# Designing a minibinder against the flagellar secretion chaperone FliS

The surface this binder covers is a helical face of FliS from Chlamydiia, where a strip of hydrophobic side chains runs between charged edges rich in lysine and arginine. The 93-residue minibinder lays its fourth helix along the strip and its third along one edge. All structures and binding effects described here come from computational prediction, with nothing measured at the bench.

Target sequence: MTEKNPFSKTYKKQQIESASPGELVILLYDGAIDYLTKAQNALQEDGIDRIEKFHNNLISCQNIITELTASLDMEKGGEIAKNLFRLYDFMYRKLVSANLEKNNEDLSSIKNMLVQLRDAWMKVVGKEMGKTDSQSAQSTIANLDLQG

Starting binder: MSEETRRLMEKILALLDDFDDDDDDEEKFEELIELLEELREKSEDDEDEEEREAFELIDEVSDAMSSNPNMPPSSQRILKAQLAAIIYFMLLD

Here is the predicted structure of the unmutated complex.
């Protein structure tokens, strides 16, 4: 029993329910990165369910990217939201292809893309986000154009 | 992708890493835009469909930056992160 995670689902639920909007976005990135790592590991194992585990972890990552996409405010987010939408769509399509082909070739690269975005988001959230607006944090950041 | 294009992308990444704080460095921004335009021209010869899509994403971010040179530092940080993400994707492939 190498899956050590009776706390994982409960802990994730509690974090999401109590997270500020900025913290929620960071949790989504961390979750996507974690699912990609699990998918990479699953494909390298010799278990009978390795393909099913690979598939399920990639689907979970795709669902998170869909959530990130749905959180974009295209009216208030301007060019940043538009560009993020296209980047999320690019990642989503790459994950679909990886799942169809059952290969790892793009997963490290997609994971690095998520890390780059996550790190930038952490710096923005650490400075001024997460307390005042219950709307999507990604859209809130895009709205800062007028204040800057 | 050509060796020249790869070196240009590495130069862009180095410049992105050198952007630090709240950017009153207009010359670095202009240098970044010039390098991105050079990358656009060199990528026109690339017939690899996957690389072409990545270059189009870079071009869209570059256009957003060029159209909004006075955007707040937080917005610039997100756009630069998008550039870095796409370029790392291409260099790791």
């Amino acid at each position: 029993m190498t899956e050590k995670n009776p706390f994982s689902k409960t802990y994730k639920k509690q974090q999401i329910e109590s997270a500020s909007p900025g913290e929620l976005v960071i949790l989504l990135y961390d979750g996507a990165i974690d699912y990609l790592t699990k998918a990479q590991n699953a494909l390298q194992e010799d278990g009978i369910d390795r393909i099913e585990k690979f598939h399920n972890n990639l689907i979970s990552c795709q669902n998170i990217i869909t959530e990130l996409t749905a959180s974009l405010d295209m009216e208030k987010g301007g060019e940043i939201a538009k560009n993020l939408f296209r980047l999320y769509d690019f990642m989503y399509r790459k994950l679909v292809s990886a799942n169809l082909e059952k290969n790892n070739e793009d997963l490290s690269s997609i994971k690095n893309m998520l890390v780059q975005l996550r790190d930038a988001w952490m710096k923005v959230v650490g400075k001024e986000m997460g307390k005042t607006d219950s709307q999507s944090a990604q859209s809130t950041i895009a709205n800062l154009d007028l204040q800057g | 992708m050509s060796e020249e294009t790869r070196r240009l992308m590495e130069k862009i990444l180095a410049l992105l890493d050198d952007f630090d704080d709240d950017d009153d460095d207009e010359e670095k921004f202009e240098e970044l835009i010039e390098l991105l335009e050079e990358l656009r021209e060199k990528s026109e010869d690339d017939e690899d469909e996957e690389e072409r899509e990545a270059f189009e994403l870079i071009d869209e971010v570059s256009d957003a930056m060029s159209s909004n040179p006075n955007m707040p530092p937080s917005s610039q940080r997100i756009l630069k992160a998008q550039l870095a993400a796409i370029i790392y994707f291409m260099l790791l492939d």

Each candidate is compared with the parent sequence, the best design up to that point.

1. Glu50→Gln with Ala84→Phe is predicted to weaken binding greatly. In the parent, Glu50 on helix 3 forms a salt bridge with target Lys94, while Ala84 on helix 4 grazes target Gln116. The candidate cannot be placed reliably on FliS. Losing the charge pair or crowding in a ring could each be responsible, and neither swap is kept.

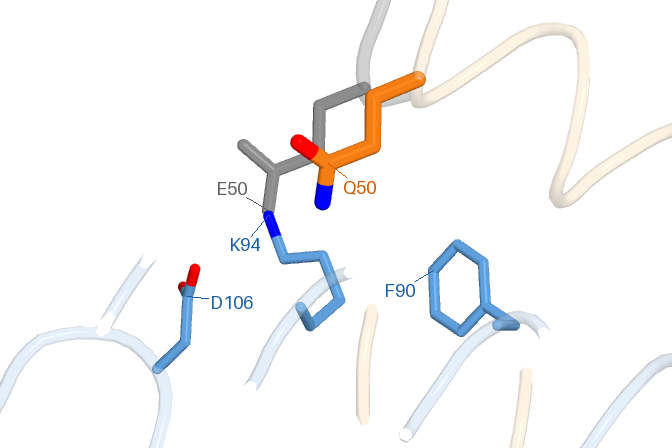
Binder Glu50→Gln, with the old side chain in gray, the new one in orange, and target Phe90, Lys94 and Asp106 in blue. These views use one predicted model apiece and draw its polar contacts as dashes; some don't hold up in repeat predictions, and the text doesn't count them.

2. Judged against the parent sequence, Leu57→Tyr with Pro72→Phe confers much diminished predicted binding. Leu57 on helix 3 rests against target Arg86 and Phe90; tyrosine keeps Arg86 but trades Phe90 for Asn83 and Leu87, and binder Gln82 loses touch with target Asn83. In the binder's loop, Pro72 brushes target Leu144, whereas phenylalanine finds no lasting partner. The tyrosine may crowd its neighbours, though the loop swap could also contribute.

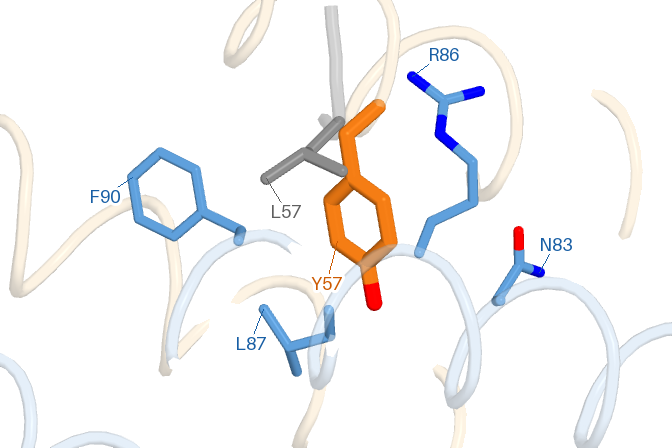
Binder Leu57→Tyr beside target Asn83, Arg86, Leu87 and Phe90.

3. Carrying Leu57→His and Met71→Ala, the binder is expected to attach far less firmly. No dependable arrangement emerges, so only the old contacts can guide us. Loop residue Met71 merely skims target Asp145, which makes the polar histidine, replacing a leucine against target Arg86 and Phe90, the likelier cause.

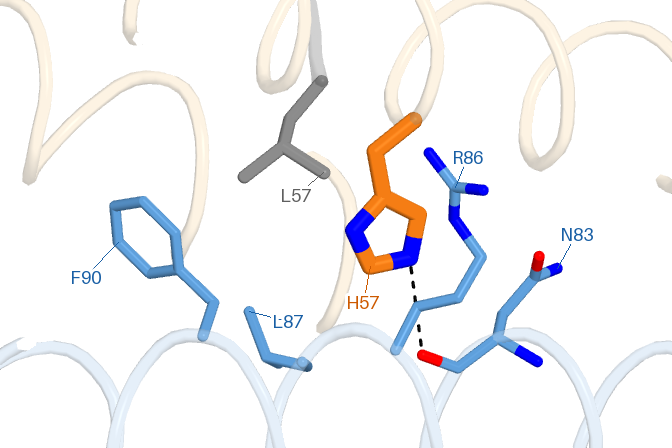
Binder Leu57→His with target Asn83, Arg86, Leu87 and Phe90.

4. With Ala81→Val and Ala84→Lys present, the binder's modelled hold loosens sharply, and its placement becomes uncertain. Both sit on helix 4, where Ala81 fits against target Leu117 and Ala84 lies by target Gln116. There may be little room for larger side chains here, but the two effects cannot be separated.

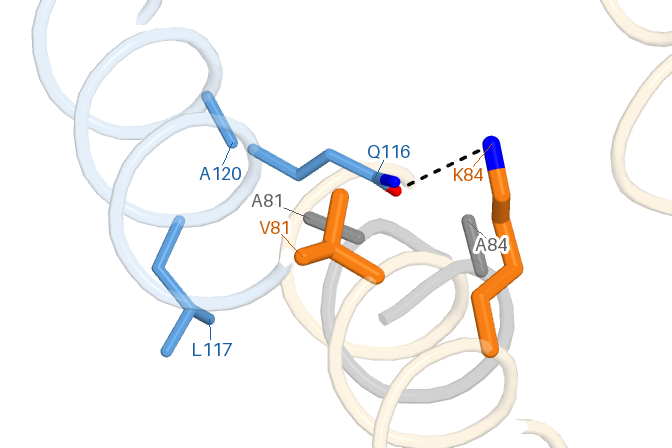
Binder Ala81→Val and Ala84→Lys near target Gln116, Leu117 and Ala120.

5. Phe89→Met with Leu92→Tyr greatly weakens computed binding. Near the end of helix 4, Phe89 nestles among target Phe90, Lys94, Asp106, Ser109, Ile110 and Met113, of which methionine retains only Phe90, Ser109 and Met113. Tyrosine also gives up the contact that Leu92 makes with target Asn112. A flexible chain probably fills the pocket less well than a ring, though either loss could matter.

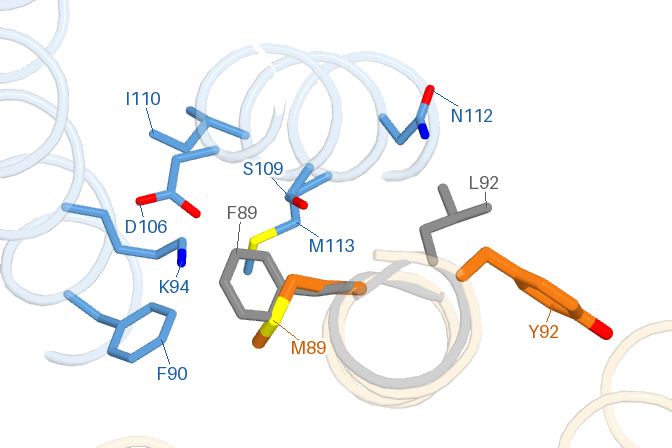
Binder Phe89→Met and Leu92→Tyr among target Phe90, Lys94, Ile110, Asn112 and Met113.

6. Against the parent sequence, Ser74→Glu with Leu79→Asn confers much improved predicted binding, and both swaps carry forward. Early in helix 4, Ser74 touches target Val124, whereas the glutamate lies near the like charge of target Glu128. Leu79 leans on target Ile80, which asparagine scarcely reaches. These contacts do not explain the gain, and neither swap can be credited alone.

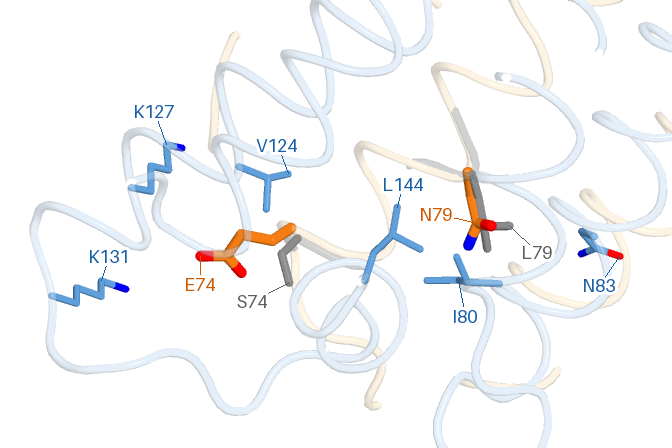
Binder Ser74→Glu and Leu79→Asn with target Ile80, Val124, Lys127 and Lys131.

7. Carrying Ser75→Ala and Phe89→Tyr, the binder is predicted to attach more firmly, making this candidate the new parent. Position 75 on helix 4 only grazes target Ile80 before and after, and tyrosine keeps the ring's contacts with target Phe90, Lys94, Ser109, Ile110 and Met113. Alanine may steady the helix, or the hydroxyl may suit the pocket's polar rim; the unchanged contacts cannot tell us.

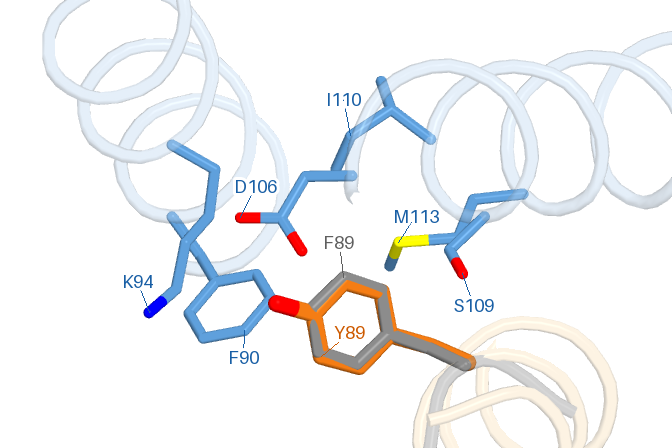
Binder Phe89→Tyr among target Phe90, Lys94, Ser109, Ile110 and Met113.

8. Once Pro72→Ser and Arg77→Ile are present, the predicted hold loosens greatly. In the parent, loop residue Pro72 touches target Gly148, and Arg77 on helix 4 lies against target Ala120 and Lys123, close to the positive charges of Lys123 and Lys127. Removing arginine should ease that repulsion, yet the candidate has no trustworthy docked structure, and the loss is unexplained.

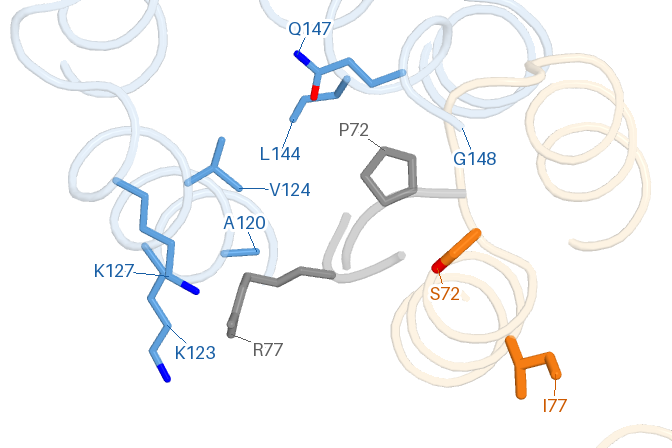
Binder Arg77→Ile and Pro72→Ser, laid onto the parent's pose, with target Ala120, Lys123, Lys127 and Gly148.

9. Asp20→Ala with Leu57→Val is computed to weaken binding substantially. Loop position 20 has no stable target contact either way. Where Leu57 meets target Arg86 and Phe90, the shorter valine only brushes Arg86 and Leu87, and binder Ile86 shifts from target Leu87 to Phe90. Together with the tyrosine and histidine candidates, this suggests that leucine's shape suits the site, although each came with a second swap.

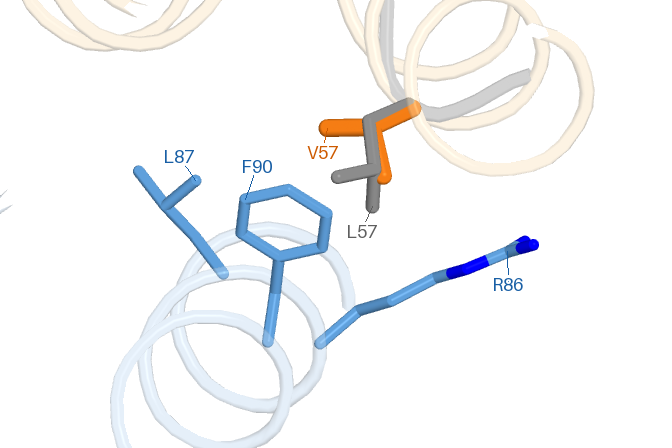
Binder Leu57→Val beside target Arg86, Leu87 and Phe90.

10. Relative to the parent sequence, Ala75→Phe with Gln82→Met confers far poorer modelled binding. Phenylalanine presses on target Ile80, which alanine hardly touches. In the middle of helix 4, methionine keeps glutamine's contacts with target Asn83, Leu84 and Leu87 but loses its hydrogen bond to the Leu84 backbone. The ring may be too bulky for its site, though this pair alone cannot assign the loss.

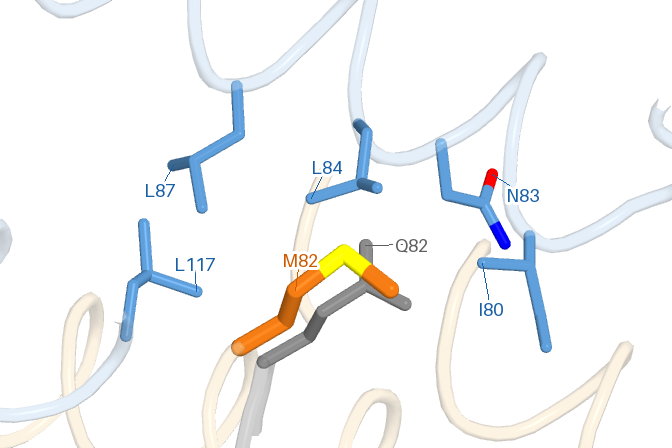
Binder Gln82→Met with target Asn83, Leu84 and Leu87.

11. Carrying Pro72→Ser and Tyr89→Phe, the binder is expected to attach about as firmly, so the parent stays. Serine gives up the loop's contact with target Gly148, while phenylalanine meets the same pocket residues as tyrosine. Unless the effects cancel, neither the proline nor the hydroxyl seems essential.

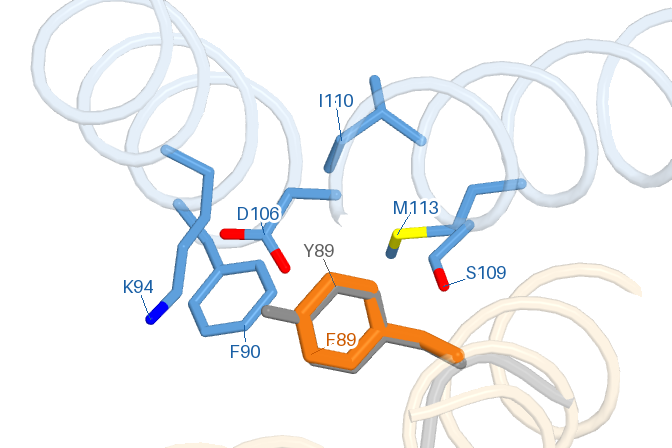
Binder Tyr89→Phe among target Phe90, Lys94, Ser109, Ile110 and Met113.

12. With Glu60→Asp and Ile78→Val in place, the computed hold loosens markedly. On helix 3, aspartate preserves the salt bridge to target Arg86 and adds a backbone hydrogen bond with target Asn83. On helix 4, Ile78 sits against target Ala120, Trp121 and Val124, but valine leaves that patch for target Ile141. The lost hydrophobic packing looks the more probable cause.

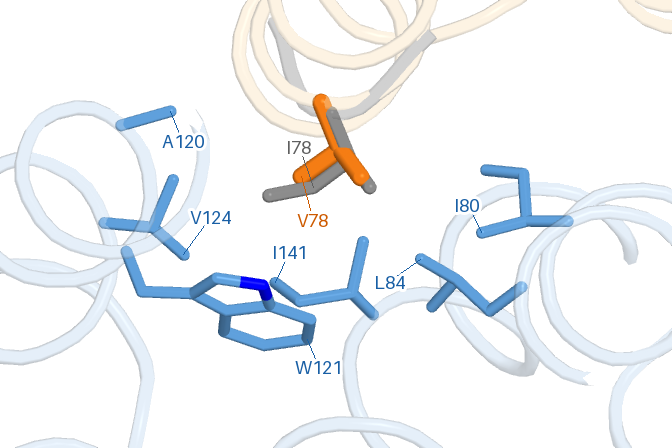
Binder Ile78→Val with target Ala120, Trp121, Val124 and Ile141.

13. Ala54→Leu with Gln82→Met improves predicted binding, and both join the parent sequence. Ala54 on helix 3 has no regular partner, but leucine reaches target Phe90. Its neighbours rearrange: binder Glu50 gains that ring, Glu53 leaves it, and Leu57 moves from it to target Asn83 and Leu87. Met82 again keeps glutamine's packing without the hydrogen bond. Methionine is evidently tolerated, which points to Phe75 as the trouble in candidate 10. The new leucine plausibly helps here, though it is never tested alone.

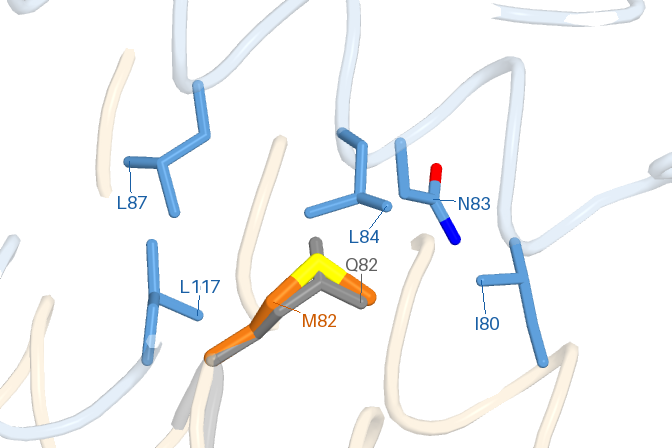
Binder Gln82→Met with target Ile80, Asn83, Leu84, Leu87 and Leu117.

14. Judged against the parent sequence, Ser66→Ala with Arg77→Ile confers essentially no change in predicted binding and is not kept. Position 66 on helix 3 makes no consistent target contact. Isoleucine removes arginine's repulsion with the target lysines and lies against target Ala120, Val124 and Lys127. Binder Asp21 gains a backbone hydrogen bond with target Lys127 while binder Leu92 loses target Ser109, so gains and losses may balance.

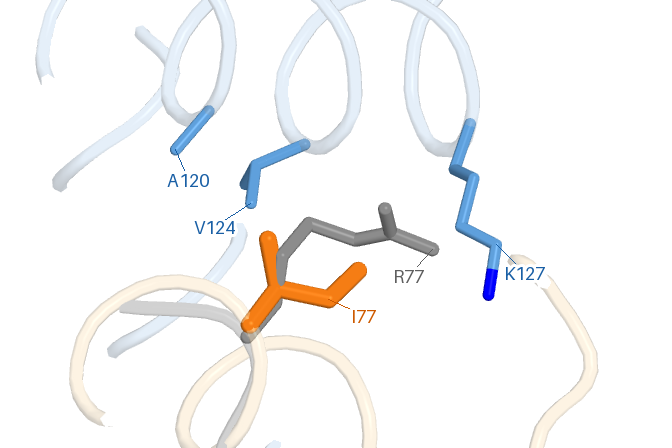
Binder Arg77→Ile, with the old binder laid onto the new pose, beside target Ala120, Val124 and Lys127.

15. Carrying Lys28→Leu and Arg77→Ile, the binder is modelled to attach with roughly equal firmness, and the parent stands. Position 28 on helix 2 engages the target in neither form, and isoleucine meets target Ala120, Lys123, Val124 and Lys127. Position 77 appears to accept either side chain. Both swaps of candidate 8 are thus tolerated in other settings, so its loss may reflect their combination or the earlier parent.

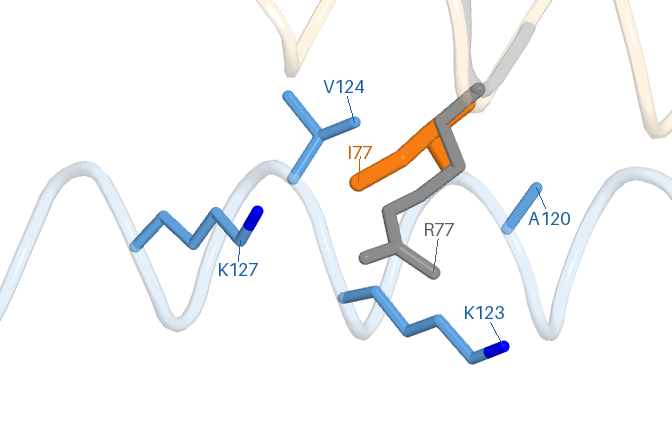
Binder Arg77→Ile beside target Ala120, Lys123, Val124 and Lys127.

The best design is candidate 13, predicted to bind far better than the start and with a confidently modelled interface. It carries Ala54→Leu, Ser74→Glu, Ser75→Ala, Leu79→Asn, Gln82→Met and Phe89→Tyr.

Final binder: MSEETRRLMEKILALLDDFDDDDDDEEKFEELIELLEELREKSEDDEDEEERELFELIDEVSDAMSSNPNMPPEAQRINKAMLAAIIYYMLLD

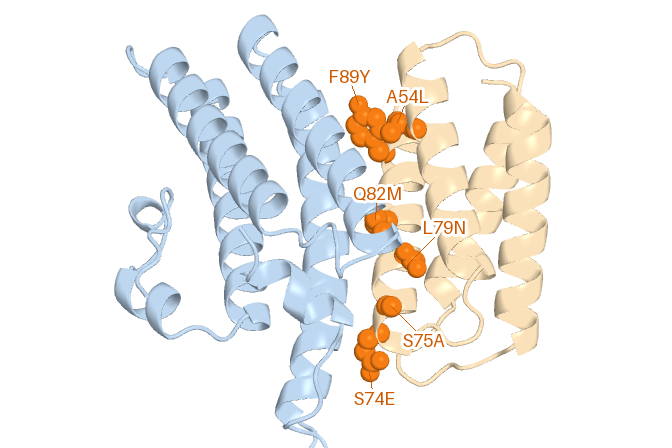
The final complex, with FliS pale blue, the binder pale orange and the side chains that differ from the start as orange spheres.

For this target, the predictions favor a closely fitted hydrophobic face on binder helix 4: isoleucine at 78 against target Ala120, Trp121 and Val124, methionine or glutamine at 82 against target Leu84 and Leu87, and an aromatic ring at 89 by target Phe90 and Met113. On helix 3, they favor leucines at 54 and 57 to cover target Phe90 and Leu87, flanked by Glu50, Glu53 and Glu60, which in the final model pair with target Lys94, Arg93 and Lys82. Binder Glu74 and Asn79 are favored together, for reasons the contacts leave open, while position 77 seems more permissive.

Since every swap comes paired, the cautions are inferences. The predictions favor keeping binder positions 75, 81 and 84 small, and they argue against shortening Ile78, replacing Leu57, removing the ring at 89 or neutralizing Glu50.